Researcher: The target is DNA polymerase beta from Sphingomonas, possibly just one domain of it.

Target sequence: MAGAMRASASPPRPLEFLRAHGYFSPMTREEVLRRLKSFERPLRLEGIRALYLFGSVARGEAGPDSDVDLLFDLGDAPHFSLLDQADIQVRLSDALGLNVDFVPRSALRPRVRERVEPEMVRVF

Starting binder sequence: MFALDYYIEKIAKTDDNPKNLKVGIAQAKARAERAKRKGNIKSYYLWKFFYKLLRERERERERERQ

This is the structural model for those sequences.
Amino acid sequence: MAGAMRASASPPRPLEFLRAHGYFSPMTREEVLRRLKSFERPLRLEGIRALYLFGSVARGEAGPDSDVDLLFDLGDAPHFSLLDQADIQVRLSDALGLNVDFVPRSALRPRVRERVEPEMVRVF
Amino acid sequence: MFALDYYIEKIAKTDDNPKNLKVGIAQAKARAERAKRKGNIKSYYLWKFFYKLLRERERERERERQ
Repeated sequence: MAGAMRASASPPRPLEFLRAHGYFSPMTREEVLRRLKSFERPLRLEGIRALYLFGSVARGEAGPDSDVDLLFDLGDAPHFSLLDQADIQVRLSDALGLNVDFVPRSALRPRVRERVEPEMVRVF
Repeated sequence: MFALDYYIEKIAKTDDNPKNLKVGIAQAKARAERAKRKGNIKSYYLWKFFYKLLRERERERERERQ
């Protein structure tokens, strides 16, 4: 059975095989920062003044399923809506291949802010 | 996980007029359909979730105006 199954099926592409068996590394903190930086211009045009990374990726502790935790400062963007915020979150998640949390820094509760701000890394 | 509590709270407190809510509902629906066409299942369910929240808020605002 094994030989007959293999004879009738194409082998997976090398990249697909490496990904399926854990050989292809997830993005490092440095790669995440590099990719986020590439979004600076479009995000600024949409009203984002600053972007920060925190959490496990910022600490260098991320695994393959880790979230990318982002904070942003909103500039002069009177028409920026919750749907715009969620849309950016989706676009960043799609680009990184990871779940992205994208929330305004001003929305942090004081206790959370005290834990996050010392560890966060400015992307732009 | 995905900061959904944040969005639930913000939408529940929205004082937008009915026209703004209708625009948001239409946008959520359109974004869900786009995600469906692209096969992005996570995005599809996210935008459907926003659609339901905005529809619920719209109905609350309508009751408040009577």

Modeller: All structures and binding effects here are model predictions, so experiments might show something different.

Researcher: The first mutant pairs R31N in the binder's second helix with W47V in its third. The starting design has no reliable placement on the target, so neither has known contacts. Tighter, looser or the same binding?

Modeller: Looser, by prediction. The mutant finds no reliable placement either, so contacts can't explain the drop.

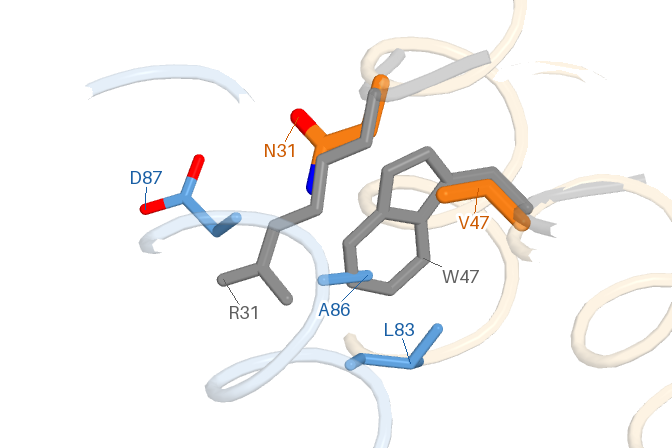
Binder mutations R31N and W47V near target L83, A86 and D87, with old side chains gray, new ones orange and target residues blue. Each close-up shows one of several predicted models, with close polar atoms joined by dashes; the text goes by what most predictions agree on, which may be fewer bonds.

Researcher: Good or bad for binding: L54Y, in the third helix of that same unplaced binder?

Modeller: Good, in the model, and it becomes the baseline. The binder now settles with Y54 against target L83. The larger ring probably reaches a hydrophobic surface that leucine covers poorly.

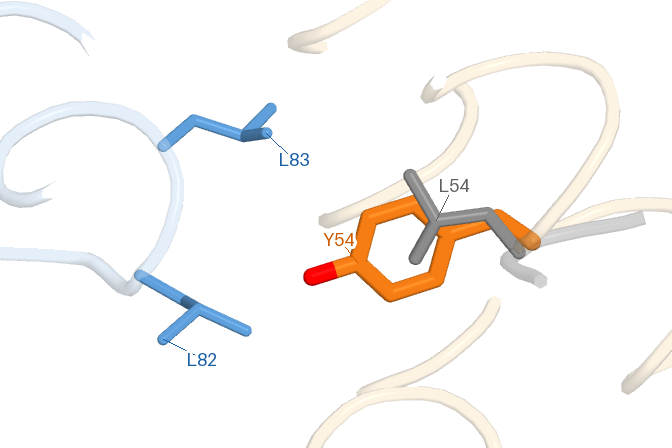
Binder mutation L54Y with target L82 and L83.

Researcher: Third-helix K42 only grazes target D94. What would you anticipate from K42R?

Modeller: Essentially no predicted change, so the baseline stays. R42 makes no lasting contact, which suggests this swap of positive residues matters little here.

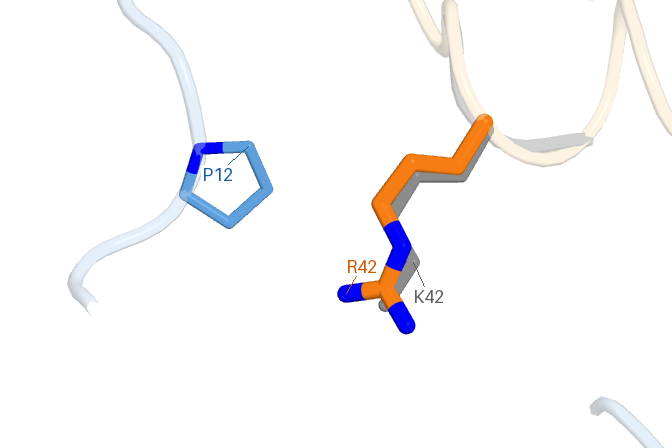
Binder mutation K42R with target P12.

Researcher: F2, in the first helix, rests on target Q89 and V90. Your verdict on F2I?

Modeller: Looser, as modelled, with no dependable pose. Isoleucine is still hydrophobic, but its shorter, branched shape may fit poorly.

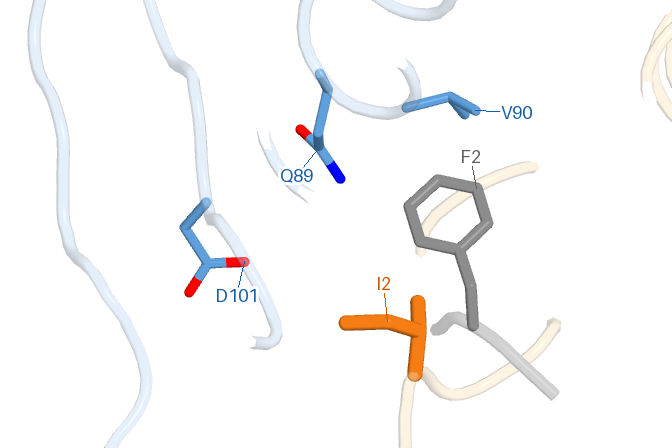
Binder mutation F2I with target Q89, V90 and D101.

Researcher: Next, F2H with R31A. F2 has those same contacts, while R31 lies against target L83 and forms a salt bridge with D84. Good or bad?

Modeller: Very bad, the prediction says, and the placement becomes uncertain. A more polar ring and a lost charge could both hurt, but their effects can't be separated.

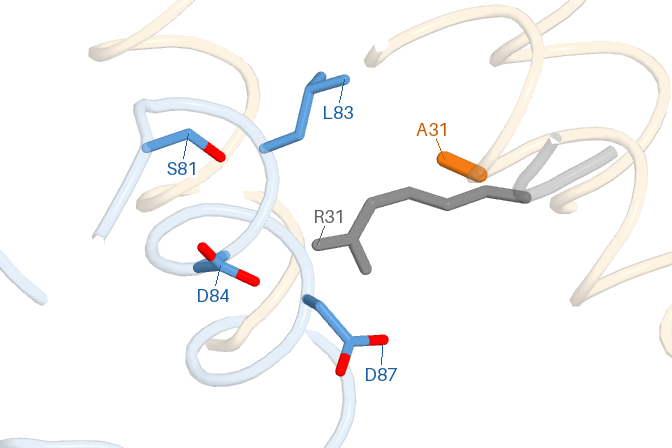
Binder mutation R31A with target L83, D84 and D87.

Researcher: First-helix Y7 packs against target L82, Q85 and A86, and hydrogen-bonds to Q89 and the A86 backbone. What do you expect from Y7K?

Modeller: A steep predicted decline, with no convincing pose. Lysine probably can't replace a ring that covers hydrophobic surface while presenting a hydroxyl to polar partners.

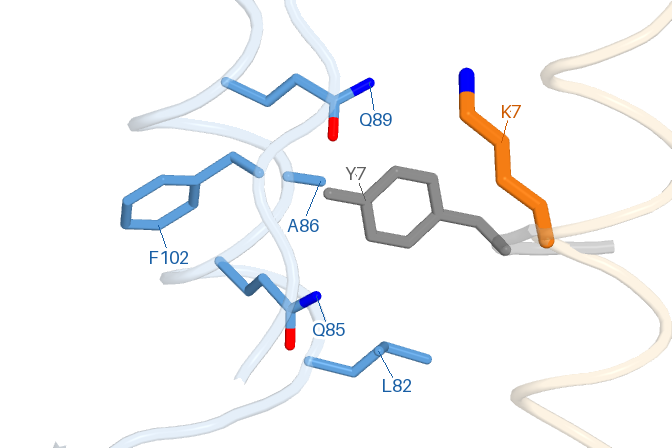
Binder mutation Y7K with target L82, Q85, A86 and Q89.

Researcher: W47 sits on target L83 and D87. Tighter, looser or the same with W47E?

Modeller: Much looser in the model, which can no longer place the binder. Glutamate gives up the broad ring and would put a negative charge near D87, both likely costs.

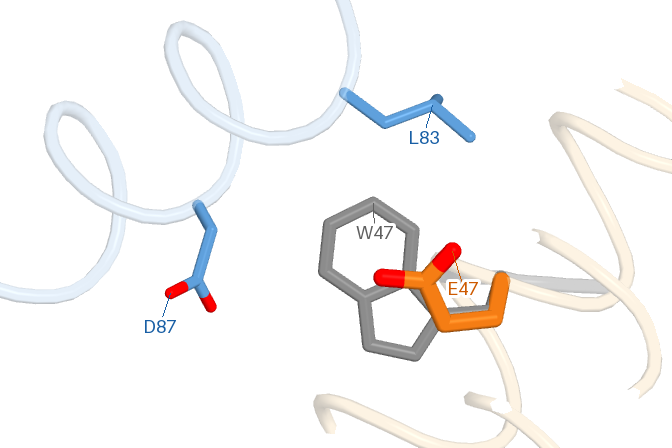
Binder mutation W47E with target L83 and D87.

Researcher: In the first helix, A3 brushes target Q89 and I11 packs against L82. Are A3Q and I11W together good or bad?

Modeller: Bad, as predicted. Q3 hydrogen-bonds to target D101, but W11 hardly reaches L82. Binder R31 gains a salt bridge to D87 and F50 meets L82, while Y6 stops packing on Q85. Tryptophan may be too bulky, though neither mutation is isolated.

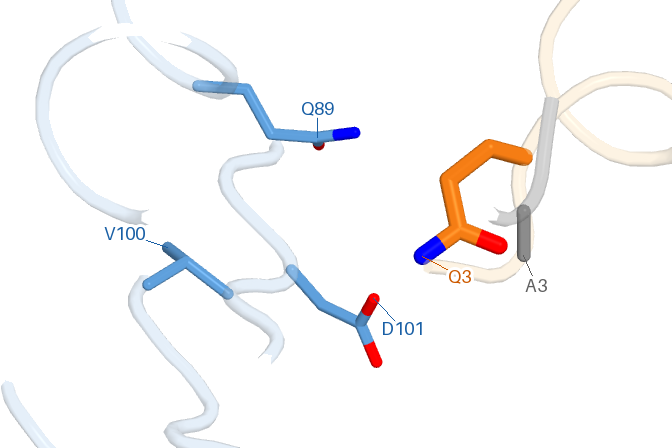
Binder mutation A3Q with target Q89, V100 and D101.

Researcher: First-helix Y6 packs against target Q85 and V103 and hydrogen-bonds to Q85. What would Y6F do?

Modeller: The prediction is a decline, with an uncertain pose. Only the hydroxyl is removed, so it seems useful in this baseline.

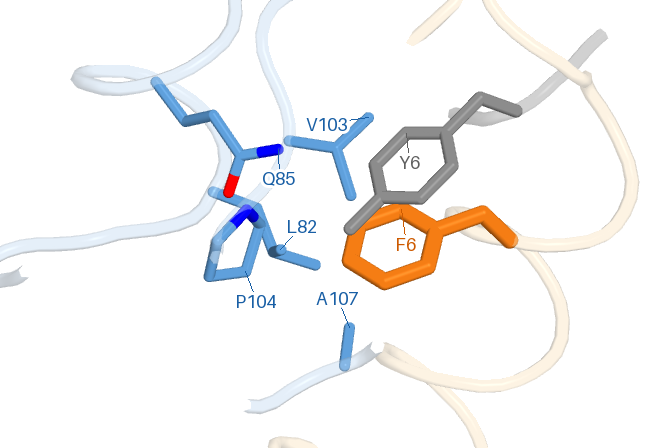
Binder mutation Y6F with target Q85, V103 and P104.

Researcher: Your verdict on R31T alone, replacing the arginine that touches target L83 and pairs with D84?

Modeller: Far looser, by prediction, and no pose holds. Short, neutral threonine presumably lacks both the reach and the charge for this acidic spot.

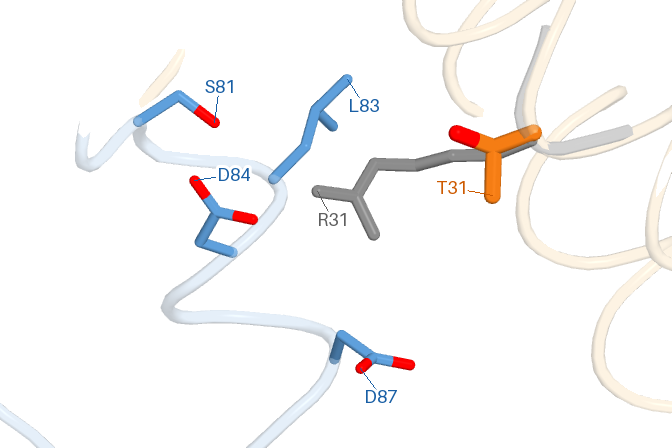
Binder mutation R31T with target L83, D84 and D87.

Researcher: Back to the tyrosine on target Q85 and V103: is Y6M good or bad?

Modeller: Very bad in the model, again without a reliable placement. The drop exceeds that of Y6F, suggesting the ring matters as well as the hydroxyl.

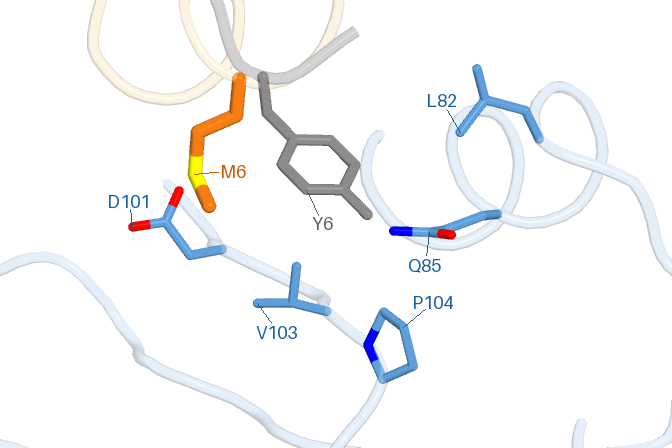
Binder mutation Y6M with target L82, Q85 and V103.

Researcher: First-helix K10 leans on target L82. What do you anticipate from K10Q?

Modeller: A predicted improvement, and the new baseline. Q10 keeps the L82 contact. Binder A3 now meets target D101, and Y6 reaches P104 and A107 while losing its hydrogen bond to Q85, so that bond is apparently dispensable. A neutral side chain may sit more comfortably beside leucine.

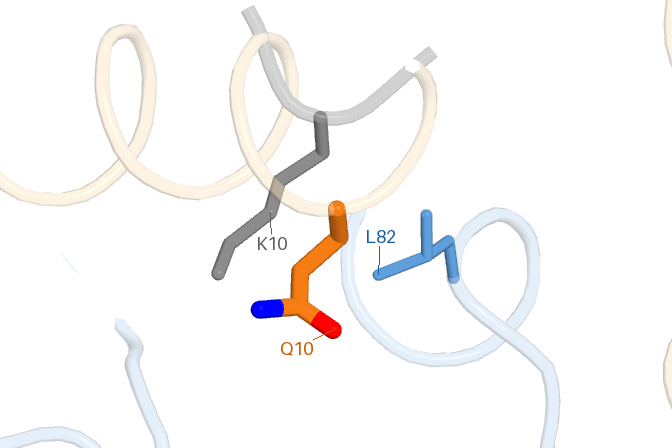
Binder mutation K10Q with target L82.

Researcher: Second-helix G24 just skims target L83. Tighter, looser or the same with G24D?

Modeller: Tighter, as modelled, so it joins the baseline. D24 only grazes target S81 and L83, but binder A28 and Y54 now pack on L83, while A3 leaves D101 and Y6 leaves P104. The gain may be indirect, perhaps because replacing glycine steadies the helix.

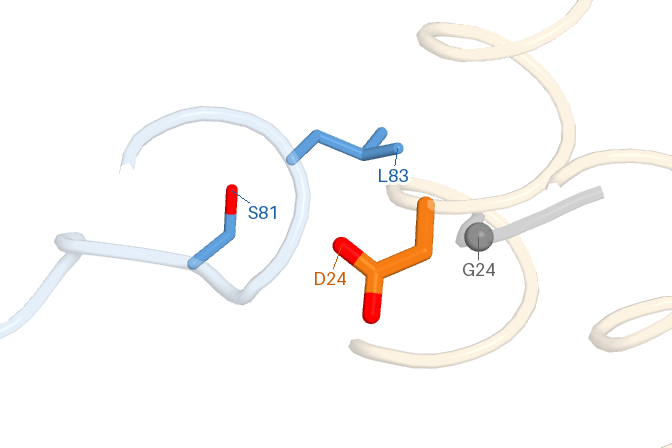
Binder mutation G24D with target S81 and L83.

Researcher: First-helix L4 touches the target's own M1. Is L4D good or bad?

Modeller: Predicted to be bad. D4 has no stable target contact. Losing hydrophobic packing could be the cause, although a contact with a chain end is weak evidence.

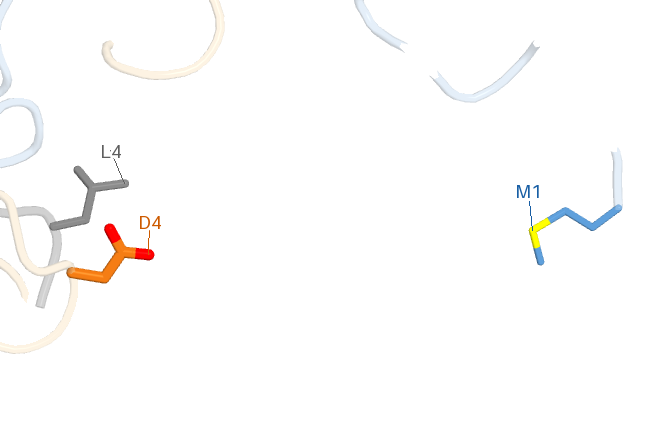
Binder mutation L4D with target M1.

Researcher: In the third helix, F50 covers target L83 and A86, and Y54 touches L83. What would you expect from F50L with Y54R?

Modeller: A large predicted decline, with no trustworthy pose. Removing both rings probably strips the cover from L83, but I can't divide the blame.

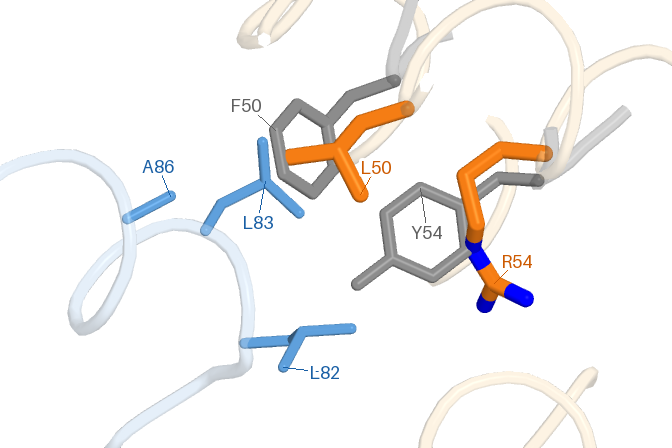
Binder mutations F50L and Y54R with target L82, L83 and A86.

Researcher: Q10 rests on target L82. R31 packs on L83, hydrogen-bonds to its backbone and pairs with D84. Your verdict on Q10I with R31E?

Modeller: Much looser in the model, and the placement is lost. Repulsion between E31 and target D84 and D87 would fit the R31T result, though Q10I may contribute.

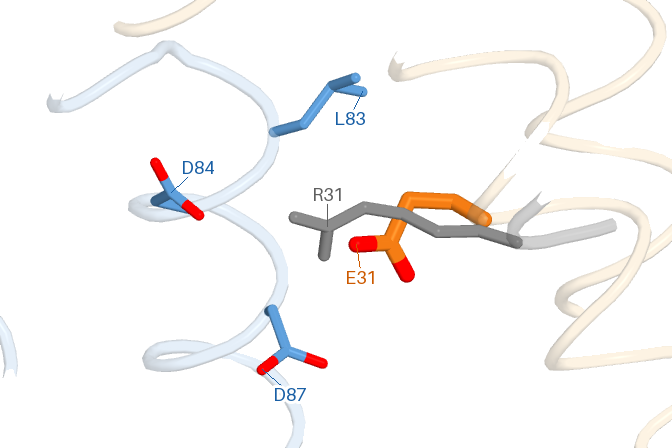
Binder mutation R31E with target L83, D84 and D87.

Researcher: In this baseline F2 has no lasting target contact, and K42 grazes target D94. Good or bad: F2M with K42R?

Modeller: Good, by prediction, and both are carried forward. M2 packs against target Q89, and R42 forms a salt bridge with D94. Flexible methionine may fit where branched isoleucine doesn't. K42R alone changed little earlier, but that was a different baseline, so either could be helping.

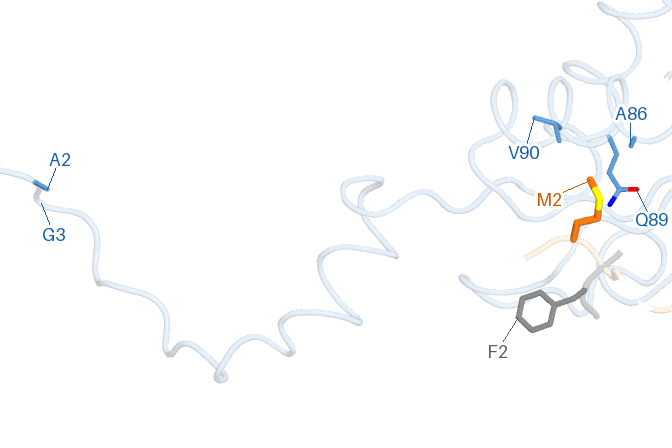
Binder mutation F2M with target A86, Q89 and V90.

Researcher: The binder's M1, at its loose tip, brushes target N99, while R31 touches L83 and pairs with D84. What do you anticipate from M1S with R31K?

Modeller: An improvement in the model, giving a new baseline. S1 hydrogen-bonds to target D101, and K31 pairs with D87. Binder M2 moves from Q89 onto V103 and L108, its backbone bonding to D101, while Y6 loses its Q85 hydrogen bond and V103 contact. Serine may let the tip settle while lysine preserves the charge, but neither is isolated.

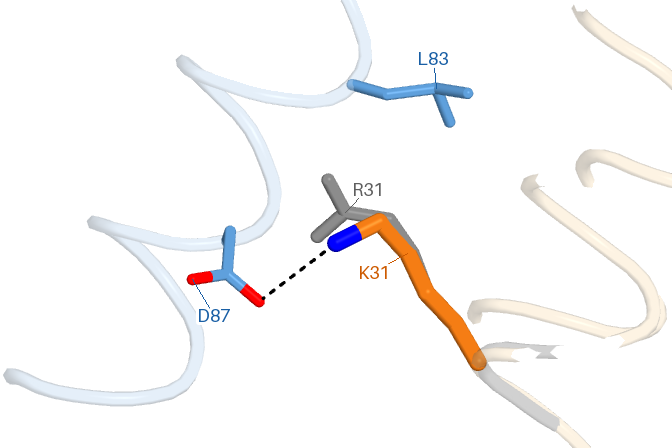
Binder mutation R31K with target L83 and D87.

Researcher: Y54 lies against target L83. Tighter, looser or the same with Y54I?

Modeller: Looser, as predicted, so tyrosine stays. I54 makes no steady contact, and binder Y7 loses target L82, although D24 gains packing on L83 and R42 on N99. Like the original leucine, isoleucine seems too short.

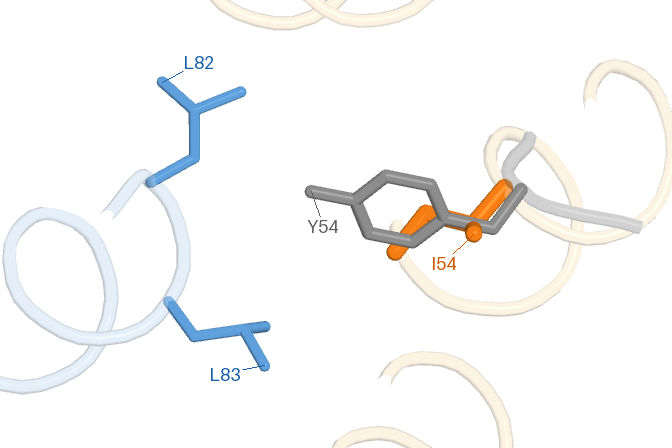
Binder mutation Y54I with target L82 and L83.

Researcher: Which design comes out best overall?

Modeller: The one carrying M1S, F2M, K10Q, G24D, R31K, K42R and L54Y. It has a confidently modelled interface and is predicted to bind far better than the start.

Final binder sequence: SMALDYYIEQIAKTDDNPKNLKVDIAQAKAKAERAKRKGNIRSYYLWKFFYKLYRERERERERERQ

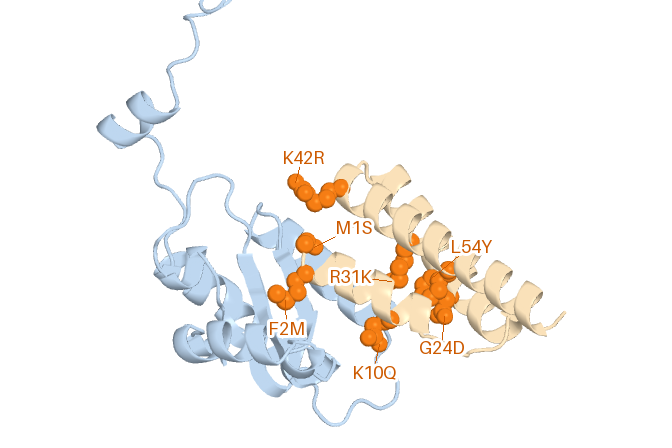
The final complex, with the target pale blue, the binder pale orange and side chains that differ from the start as orange spheres.

Researcher: What does this target want from a binder?

Modeller: The predictions favor aromatic cover for the target helix bearing L82, L83, A86 and V90, supplied by binder Y7, W47, F50 and Y54, with Q10 and I11 also on L82. Y7 adds a hydrogen bond to target Q89, and Y6 spans L82 and Q85 across to P104 and A107.

Binder position 31 favors a long, positive side chain facing target D84 or D87. At the tip, small polar S1 and the backbone of M2 and A3 bond to target D101, while M2's flexible side chain packs on target F54, V103 and L108. Binder N40, rather than R42, bonds to D94 in the final model.

The predictions argue against trading the interface rings for smaller or charged side chains, putting acids at binder positions 4 or 47, using isoleucine at 2, or giving up the positive charge at 31.